The starting design is a 63-residue helical minibinder set against a bacterial arsenate reductase.

Target sequence: MARVVLYHNPACSKSRGAKQILTERGIDFDTVEYLKTPLDEAELRRILETIDDPPAELVRKDANFRELGLSAANYVTADAVVALLLEHPRLMQRPVVLRGDQGVIGRPSEKVEDLI

Starting design: MSEEEFMRLYREAWRSMKKEDRKRAEELAAAYRKNPDKKEEFLEFFRKFASPEAYERLKKLLN

The predicted pose of the binder on its target:
Amino acid sequence: MARVVLYHNPACSKSRGAKQILTERGIDFDTVEYLKTPLDEAELRRILETIDDPPAELVRKDANFRELGLSAANYVTADAVVALLLEHPRLMQRPVVLRGDQGVIGRPSEKVEDLI
Amino acid sequence: MSEEEFMRLYREAWRSMKKEDRKRAEELAAAYRKNPDKKEEFLEFFRKFASPEAYERLKKLLN
Repeated sequence: MARVVLYHNPACSKSRGAKQILTERGIDFDTVEYLKTPLDEAELRRILETIDDPPAELVRKDANFRELGLSAANYVTADAVVALLLEHPRLMQRPVVLRGDQGVIGRPSEKVEDLI
Repeated sequence: MSEEEFMRLYREAWRSMKKEDRKRAEELAAAYRKNPDKKEEFLEFFRKFASPEAYERLKKLLN
């Protein structure tokens, strides 16, 4: 049975919602607080290869992204996204839930149900 | 151009692609984003994976 991993930000309501769904459904899962324990290149590439979304979807294009003067046009490829998220982990979209070779960005949180 | 609509259409096609095709899609999308003259090459590739409706909507969006 493939292990479930939750990439979690406790300050994010959708990330808390995903954790609650997994807990209520009795799923064994590991929690990775990626802002405390930063991801390396290999893990970021694994996330991008496993989720069913383009690499650009792993980047939060929020006020912090804009304050850095970044352009969405530059963050389309896996290489560009990995480079950005190694430098700015706070720009990673969350939650991310992986199970074996399947993964979702849990927005809305209920998308984690596709893995269970 | 609406970034949200572009990403919605792109994501839908992305989900029908195999890994090798996804790598090519990234390259073509990145090339188009840097140089609008690359639009037709991107659209031609996108057409292979999109519904006819999604293709026509993206074509209109990029025009």

The binder's first helix lies along the target's stretch from Asp52 to Glu57. Binder residues Met7, Tyr10, Arg11 and Trp14 gather around the target's Pro54, while Arg11, Arg15 and Arg22 form salt bridges with its Glu57, Asp53 and Asp52, respectively. From the second helix, Glu26, Ala30 and Arg33 reach the target's Pro55 and a patch running from Ala73 to Ala78. All structures and effects on binding described here come from computational prediction, and none has been measured.

What happens if the binder's Met7 changes to Ala and Trp14 to Gln? Met7 rests on the target's Pro54, Ala56 and Glu57, and Trp14 covers Asp53, Pro54 and Pro55. The variant is predicted to bind far more weakly, and it cannot be placed reliably on the target. Both changes remove nonpolar surface, which probably leaves too little to cover the prolines, though their separate costs are unknown.

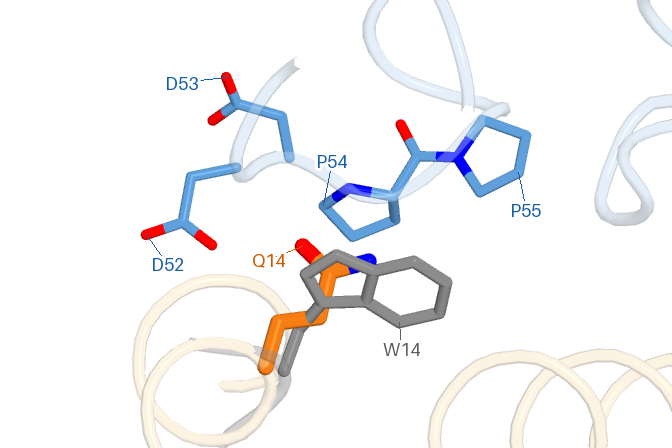
Trp14 to Gln near target Asp52 to Pro55, with the variant laid onto the earlier pose; in the close-ups, old side chains are gray, new ones orange and target residues blue. Only one of the repeated predictions is pictured each time, with dashes for its possible hydrogen bonds; the discussion ignores those that don't recur across predictions.

Suppose instead that Met7 goes to Phe and Glu26 to Ser? Besides the methionine's contacts, this involves a glutamate that lies against the target's Pro55 and Thr77 and hydrogen-bonds to the backbone of Ala78. The pair is computed to be unfavorable. Phe7 only grazes Ala56, and Ser26 keeps just the Thr77 contact. The binder's Lys19 gains a salt bridge to target Glu49, apparently too little to offset the lost packing and hydrogen bond.

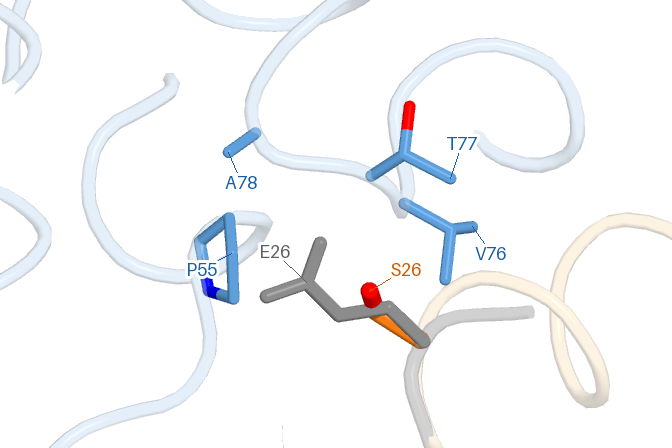
Glu26 to Ser, with target Pro55, Val76, Thr77 and Ala78.

How does the binder respond to Arg15 to Asn with Ala29 to Met? Arg15 sits against the target's Asp52, hydrogen-bonds to its backbone and pairs with Asp53, although it also lies near the positive Lys111. Ala29 just brushes Val76. Predicted binding is much worse. Met29 settles on Val76, but the binder's Ala30 loses that contact, and Asn15 hardly reaches Asp52. Despite a new hydrogen bond from Trp14 to the Asp52 backbone, the acidic loop probably misses the long, positive arginine.

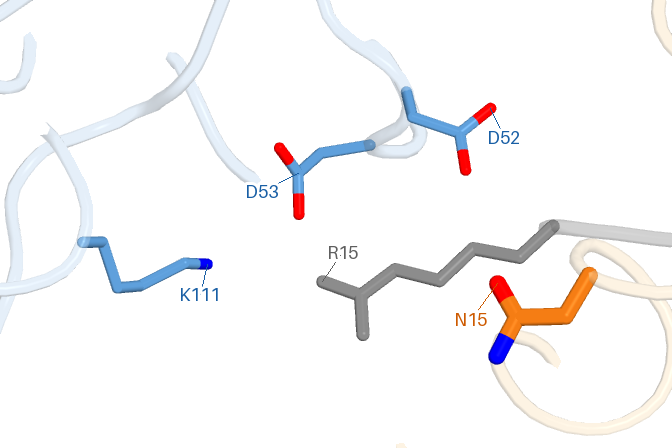
Arg15 to Asn, with target Asp52, Asp53 and Lys111.

What about Arg33 to Tyr and Asn35 to Lys? The binder's Arg33 leans on target Ala73, while Asn35, in a loop, has no lasting contact. This variant is predicted to bind worse. Tyr33 touches Val76 as well as Ala73, and Lys35 stays clear of the target, so the contacts offer no explanation. Touching more of the target does not guarantee a better prediction.

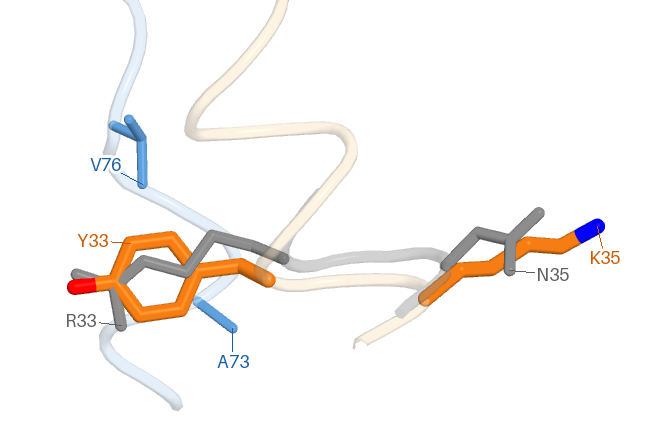
Arg33 to Tyr and Asn35 to Lys, with target Ala73 and Val76.

Now take Ser2 to Asp and Tyr10 to Phe: which way does it go? The binder's Ser2 makes no steady contact, and Tyr10 rests on the target's Pro54. The variant is predicted to bind more tightly and becomes the best design so far. Phe10 stays on Pro54, and Asp2 remains off the interface. Elsewhere, Trp14 trades Pro55 for Asp52, Arg15 adds a salt bridge to Asp52, and Glu26 lets go of Thr77 and Ala78. A ring without a hydroxyl may suit the nonpolar proline, or Asp2 may stabilize the start of the helix; this pair cannot tell us which.

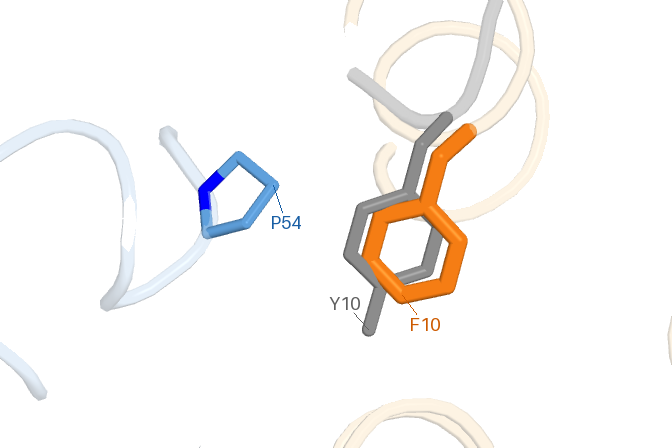
Tyr10 to Phe, with target Pro54.

With Asp2 and Phe10 carried forward, what follows from Arg11 to Trp and Arg15 to His? Arg11 lies on the target's Pro54 and pairs with Glu57, and Arg15 now bridges to both Asp52 and Asp53. The changes are computed to be strongly unfavorable, leaving no dependable binding position. Tryptophan is neutral and histidine mostly so, which suggests that rings cannot stand in for positive charge against this acidic stretch.

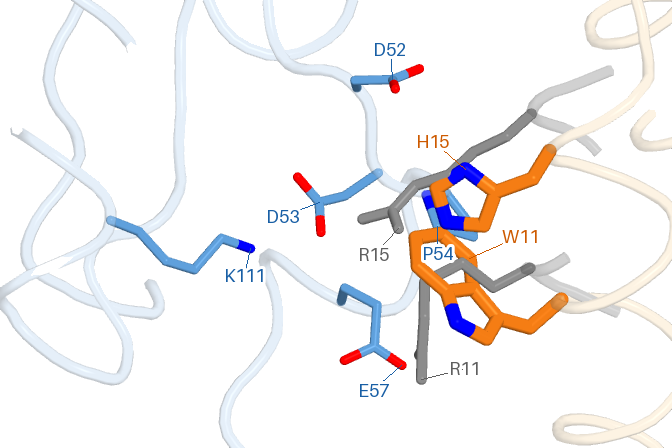
Arg11 to Trp and Arg15 to His, with target Asp52, Asp53, Pro54, Glu57 and Lys111.

What if Trp14 becomes Lys and Arg22 becomes Glu? The tryptophan spreads over the target's Asp52, Asp53 and Pro54, and Arg22 pairs with Asp52. The variant is predicted to bind far worse, and where it would sit is uncertain. Lysine offers a complementary charge but no broad face, and Glu22 would put a negative charge beside Asp52. Either could be responsible.

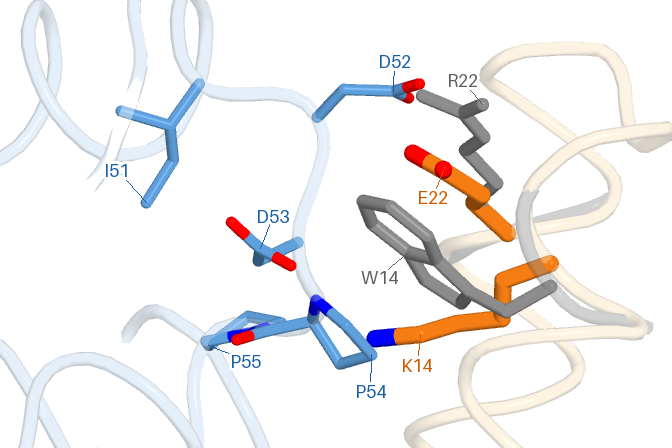
Trp14 to Lys and Arg22 to Glu near target Ile51 to Pro55, with the variant laid onto the earlier pose.

And how does Trp14 to Phe fare, together with Glu27 to His? Trp14 starts from the same contacts, while the binder's Glu27 only skims target Thr77. Binding is predicted to be much weaker. Phe14 keeps the tryptophan's partners and adds Pro55, His27 still skims Thr77, and Glu26 regains its hydrogen bond to Ala78. However, Arg15 loses both its hydrogen bond and its salt bridge to Asp52. The larger tryptophan ring may help hold the loop where Arg15 can engage it, though an effect of His27 is not excluded.

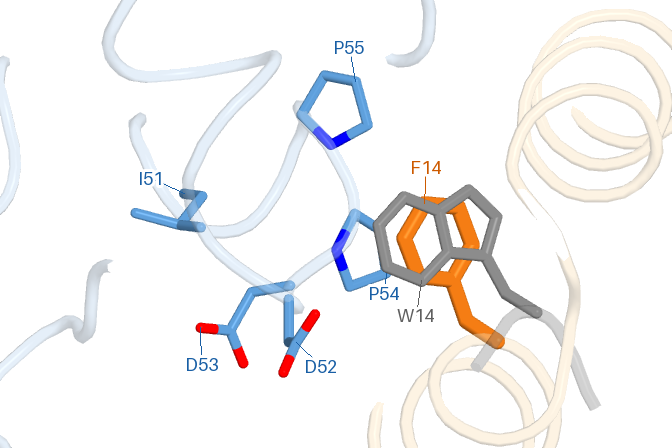
Trp14 to Phe, with target Ile51 to Pro55.

Where do Phe10 to Ile and Trp14 to Lys lead? Both of these binder rings lie against the target's Pro54, with Trp14 extending over the aspartates before it. The combination is computed to be highly unfavorable, and no convincing arrangement of the complex emerges. Proline packs well against aromatic faces, and neither replacement supplies one, which is a likely reason.

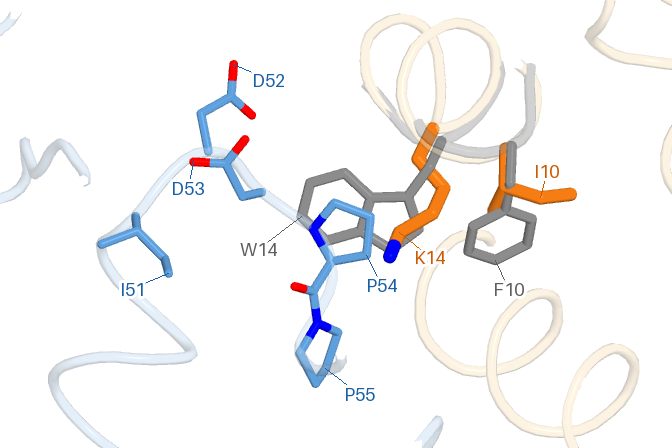
Phe10 to Ile and Trp14 to Lys near target Ile51 to Pro55, with the variant laid onto the earlier pose.

On the second helix, what comes of Glu26 to Tyr and Ala30 to Val? Glu26 rests on the target's Pro55, and Ala30 on Val76. This variant is predicted to bind far more weakly and has no well-defined position on the target. Both replacements are bulkier, so they may crowd a place where the helix passes close. Valine also favors a helix less than alanine does.

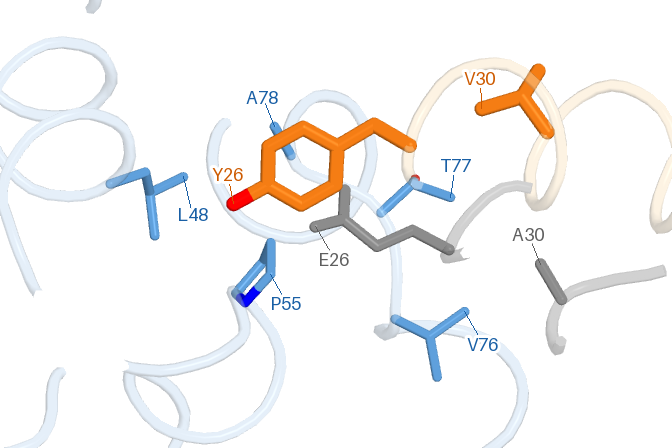
Glu26 to Tyr and Ala30 to Val, with target Leu48, Pro55, Val76, Thr77 and Ala78.

What do you expect from Met7 to Phe, this time with Arg33 to Leu? In the best design so far, Met7 packs only against the target's Glu57, and Arg33 against Ala73. The variant is predicted to bind better, and both changes are kept. Phe7 now nestles among Ala56, Ala72 and Val76, while Leu33 holds on to Ala73. The binder's Arg11 gains packing against Glu57, and Arg15 loses some against Asp52. Nonpolar side chains plausibly suit this patch of alanines and valine. Yet Phe7 scarcely reached the target when paired with Ser26 in the starting design, so its fit seems to depend on the rest of the binder.

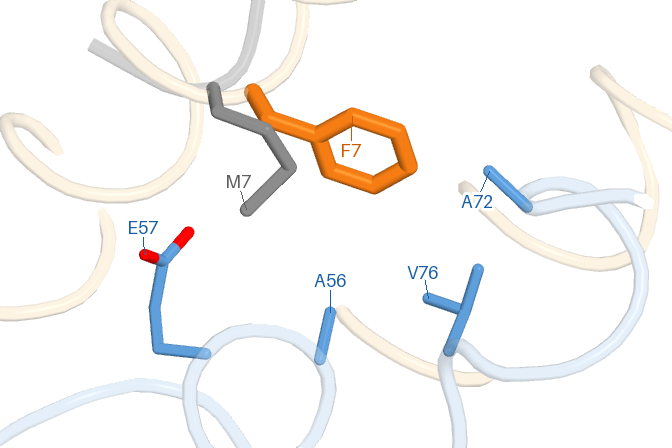
Met7 to Phe, with target Ala56, Glu57, Ala72 and Val76.

From this design, what is the effect of Phe7 to Glu and Arg11 to Tyr? Phe7 occupies that nonpolar patch, and Arg11 lies along the target's Pro54 and Glu57, forming a salt bridge with the latter. The pair is computed to be very unfavorable. Glu7 loses the packing and sits near the like-charged Glu57. Tyr11 touches Asp53, Pro54 and Glu57 and hydrogen-bonds to Asp53, but the salt bridge is gone, as is Arg15's hydrogen bond to Asp52. Charge repulsion and lost nonpolar contact probably both contribute.

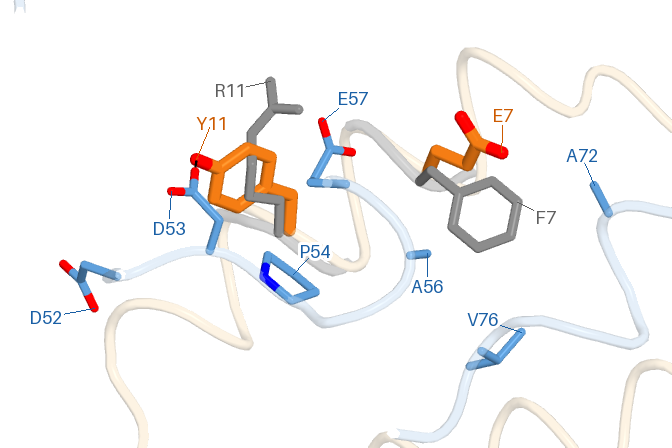
Phe7 to Glu and Arg11 to Tyr, with target residues including Asp53, Pro54, Ala56, Glu57 and Val76.

Consider Arg15 to Tyr with Glu26 to Arg: what is the result? Here Arg15 hydrogen-bonds to the backbone of target Asp52 and pairs with Asp53, near Lys111, while Glu26 touches Pro55. The variant is predicted to bind much worse. Tyr15 lies against both aspartates and hydrogen-bonds to Asp53, and Arg26 keeps Pro55. Trp14 shifts its packing from Asp52 to Pro55 and hydrogen-bonds to the Asp52 backbone. As with Asn and His, the missing charge at position 15 is a likely cause, although Arg26 may share the cost.

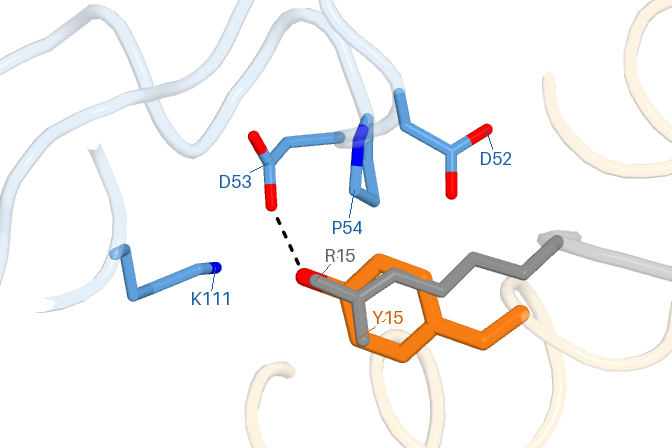
Arg15 to Tyr, with target Asp52, Asp53, Pro54 and Lys111.

What happens with Glu20 to Lys and Phe45 to Tyr? These sit in the binder's second and third helices, and neither has steady contact with the target. The changes are computed to be favorable, making this the best design so far. The new side chains also stay off the interface, so contacts do not explain the gain. An effect on the binder's own fold or overall charge is possible.

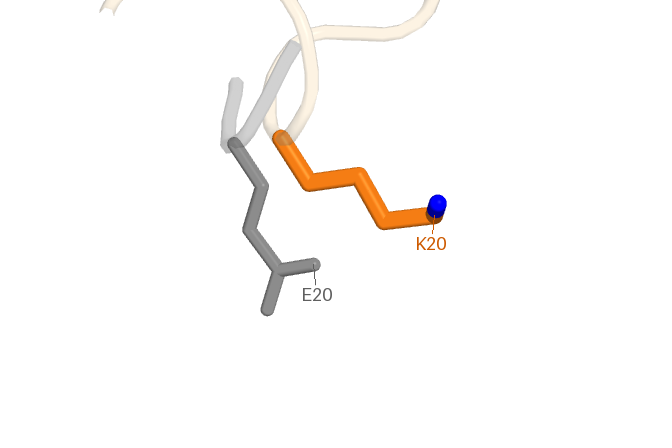
Glu20 to Lys, with no target residue close enough to be drawn.

Keeping Lys20 and Tyr45, how do Glu27 to Arg and Ala29 to Gly compare? The binder's Glu27 and Ala29 make only glancing contact with target Thr77 and Val76, respectively. The variant is predicted to bind more weakly. Arg27 still just brushes Thr77, and Gly29 loses touch with the target. Since so little contact changes, glycine's tendency to loosen a helix is a plausible reason.

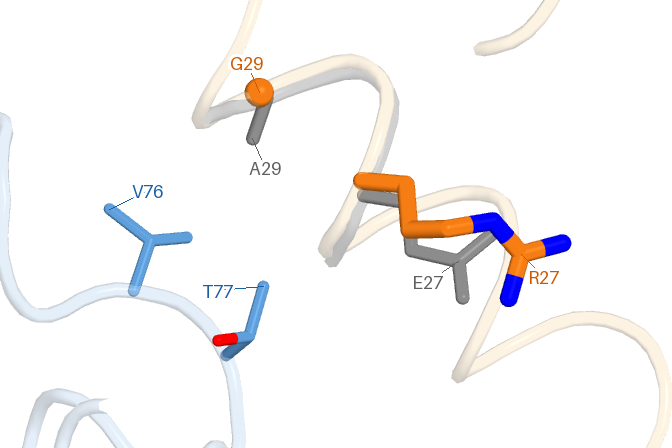
Glu27 to Arg and Ala29 to Gly, with target Val76 and Thr77.

And what of Glu3 to Gly with Glu26 to Asp? The binder's Glu3 grazes target Ala72, and Glu26 lies against Pro55. Predicted binding is worse. Gly3 makes no lasting contact, while Asp26 keeps Pro55. Arg15 picks up a salt bridge to Asp53, coming near Lys111, and Lys19 hydrogen-bonds to the backbone of target Glu49. These contacts do not account for the decline, but glycine and aspartate both support helices less well than glutamate.

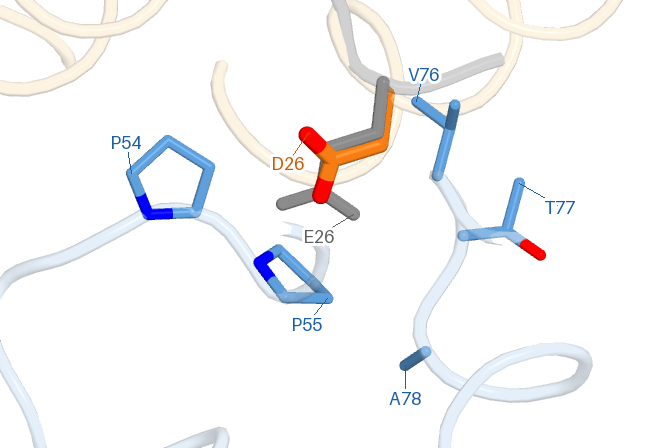
Glu26 to Asp, with target Pro54, Pro55, Val76, Thr77 and Ala78.

The best design overall therefore carries Ser2 to Asp, Met7 to Phe, Tyr10 to Phe, Glu20 to Lys, Arg33 to Leu and Phe45 to Tyr. It is predicted to bind far better than the starting design, with a confidently modelled interface.

Final design: MDEEEFFRLFREAWRSMKKKDRKRAEELAAAYLKNPDKKEEFLEYFRKFASPEAYERLKKLLN

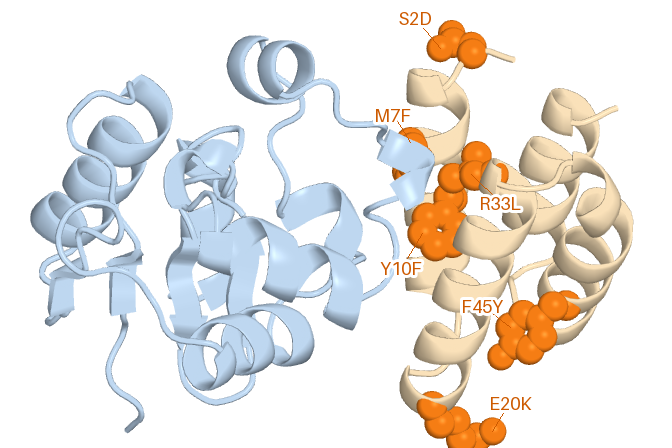
The final complex, with the target pale blue, the binder pale orange and the side chains that differ from the start as orange spheres.

So what does this target want from a binder? Because the changes came in pairs, the lessons for individual positions are inferences. The predictions favor aromatic cover for the target's Pro54, supplied by Phe10 and especially Trp14, which also spans Asp52 and Asp53. Around those rings they favor long, positive side chains: in the final design, Arg11 pairs with Asp53 and lies against Pro54 and Glu57, while Arg15 and Arg22 pair with Asp52.

On the neighboring patch, the predictions favor nonpolar side chains, with Phe7 against the target's Ala56, Ala72 and Val76, a small Ala30 against Val76 and Leu33 against Ala73. The binder's Glu26 on Pro55 and Lys34 on Asn74 complete the interface, and every variant that replaces Glu26 is predicted to bind worse. The changes to avoid, by these predictions, are replacing Trp14 even with Phe, removing the arginines' charge, placing acids beside the target's Asp52 or Glu57, adding bulk at positions 26 and 30 together, and putting glycine into the helices.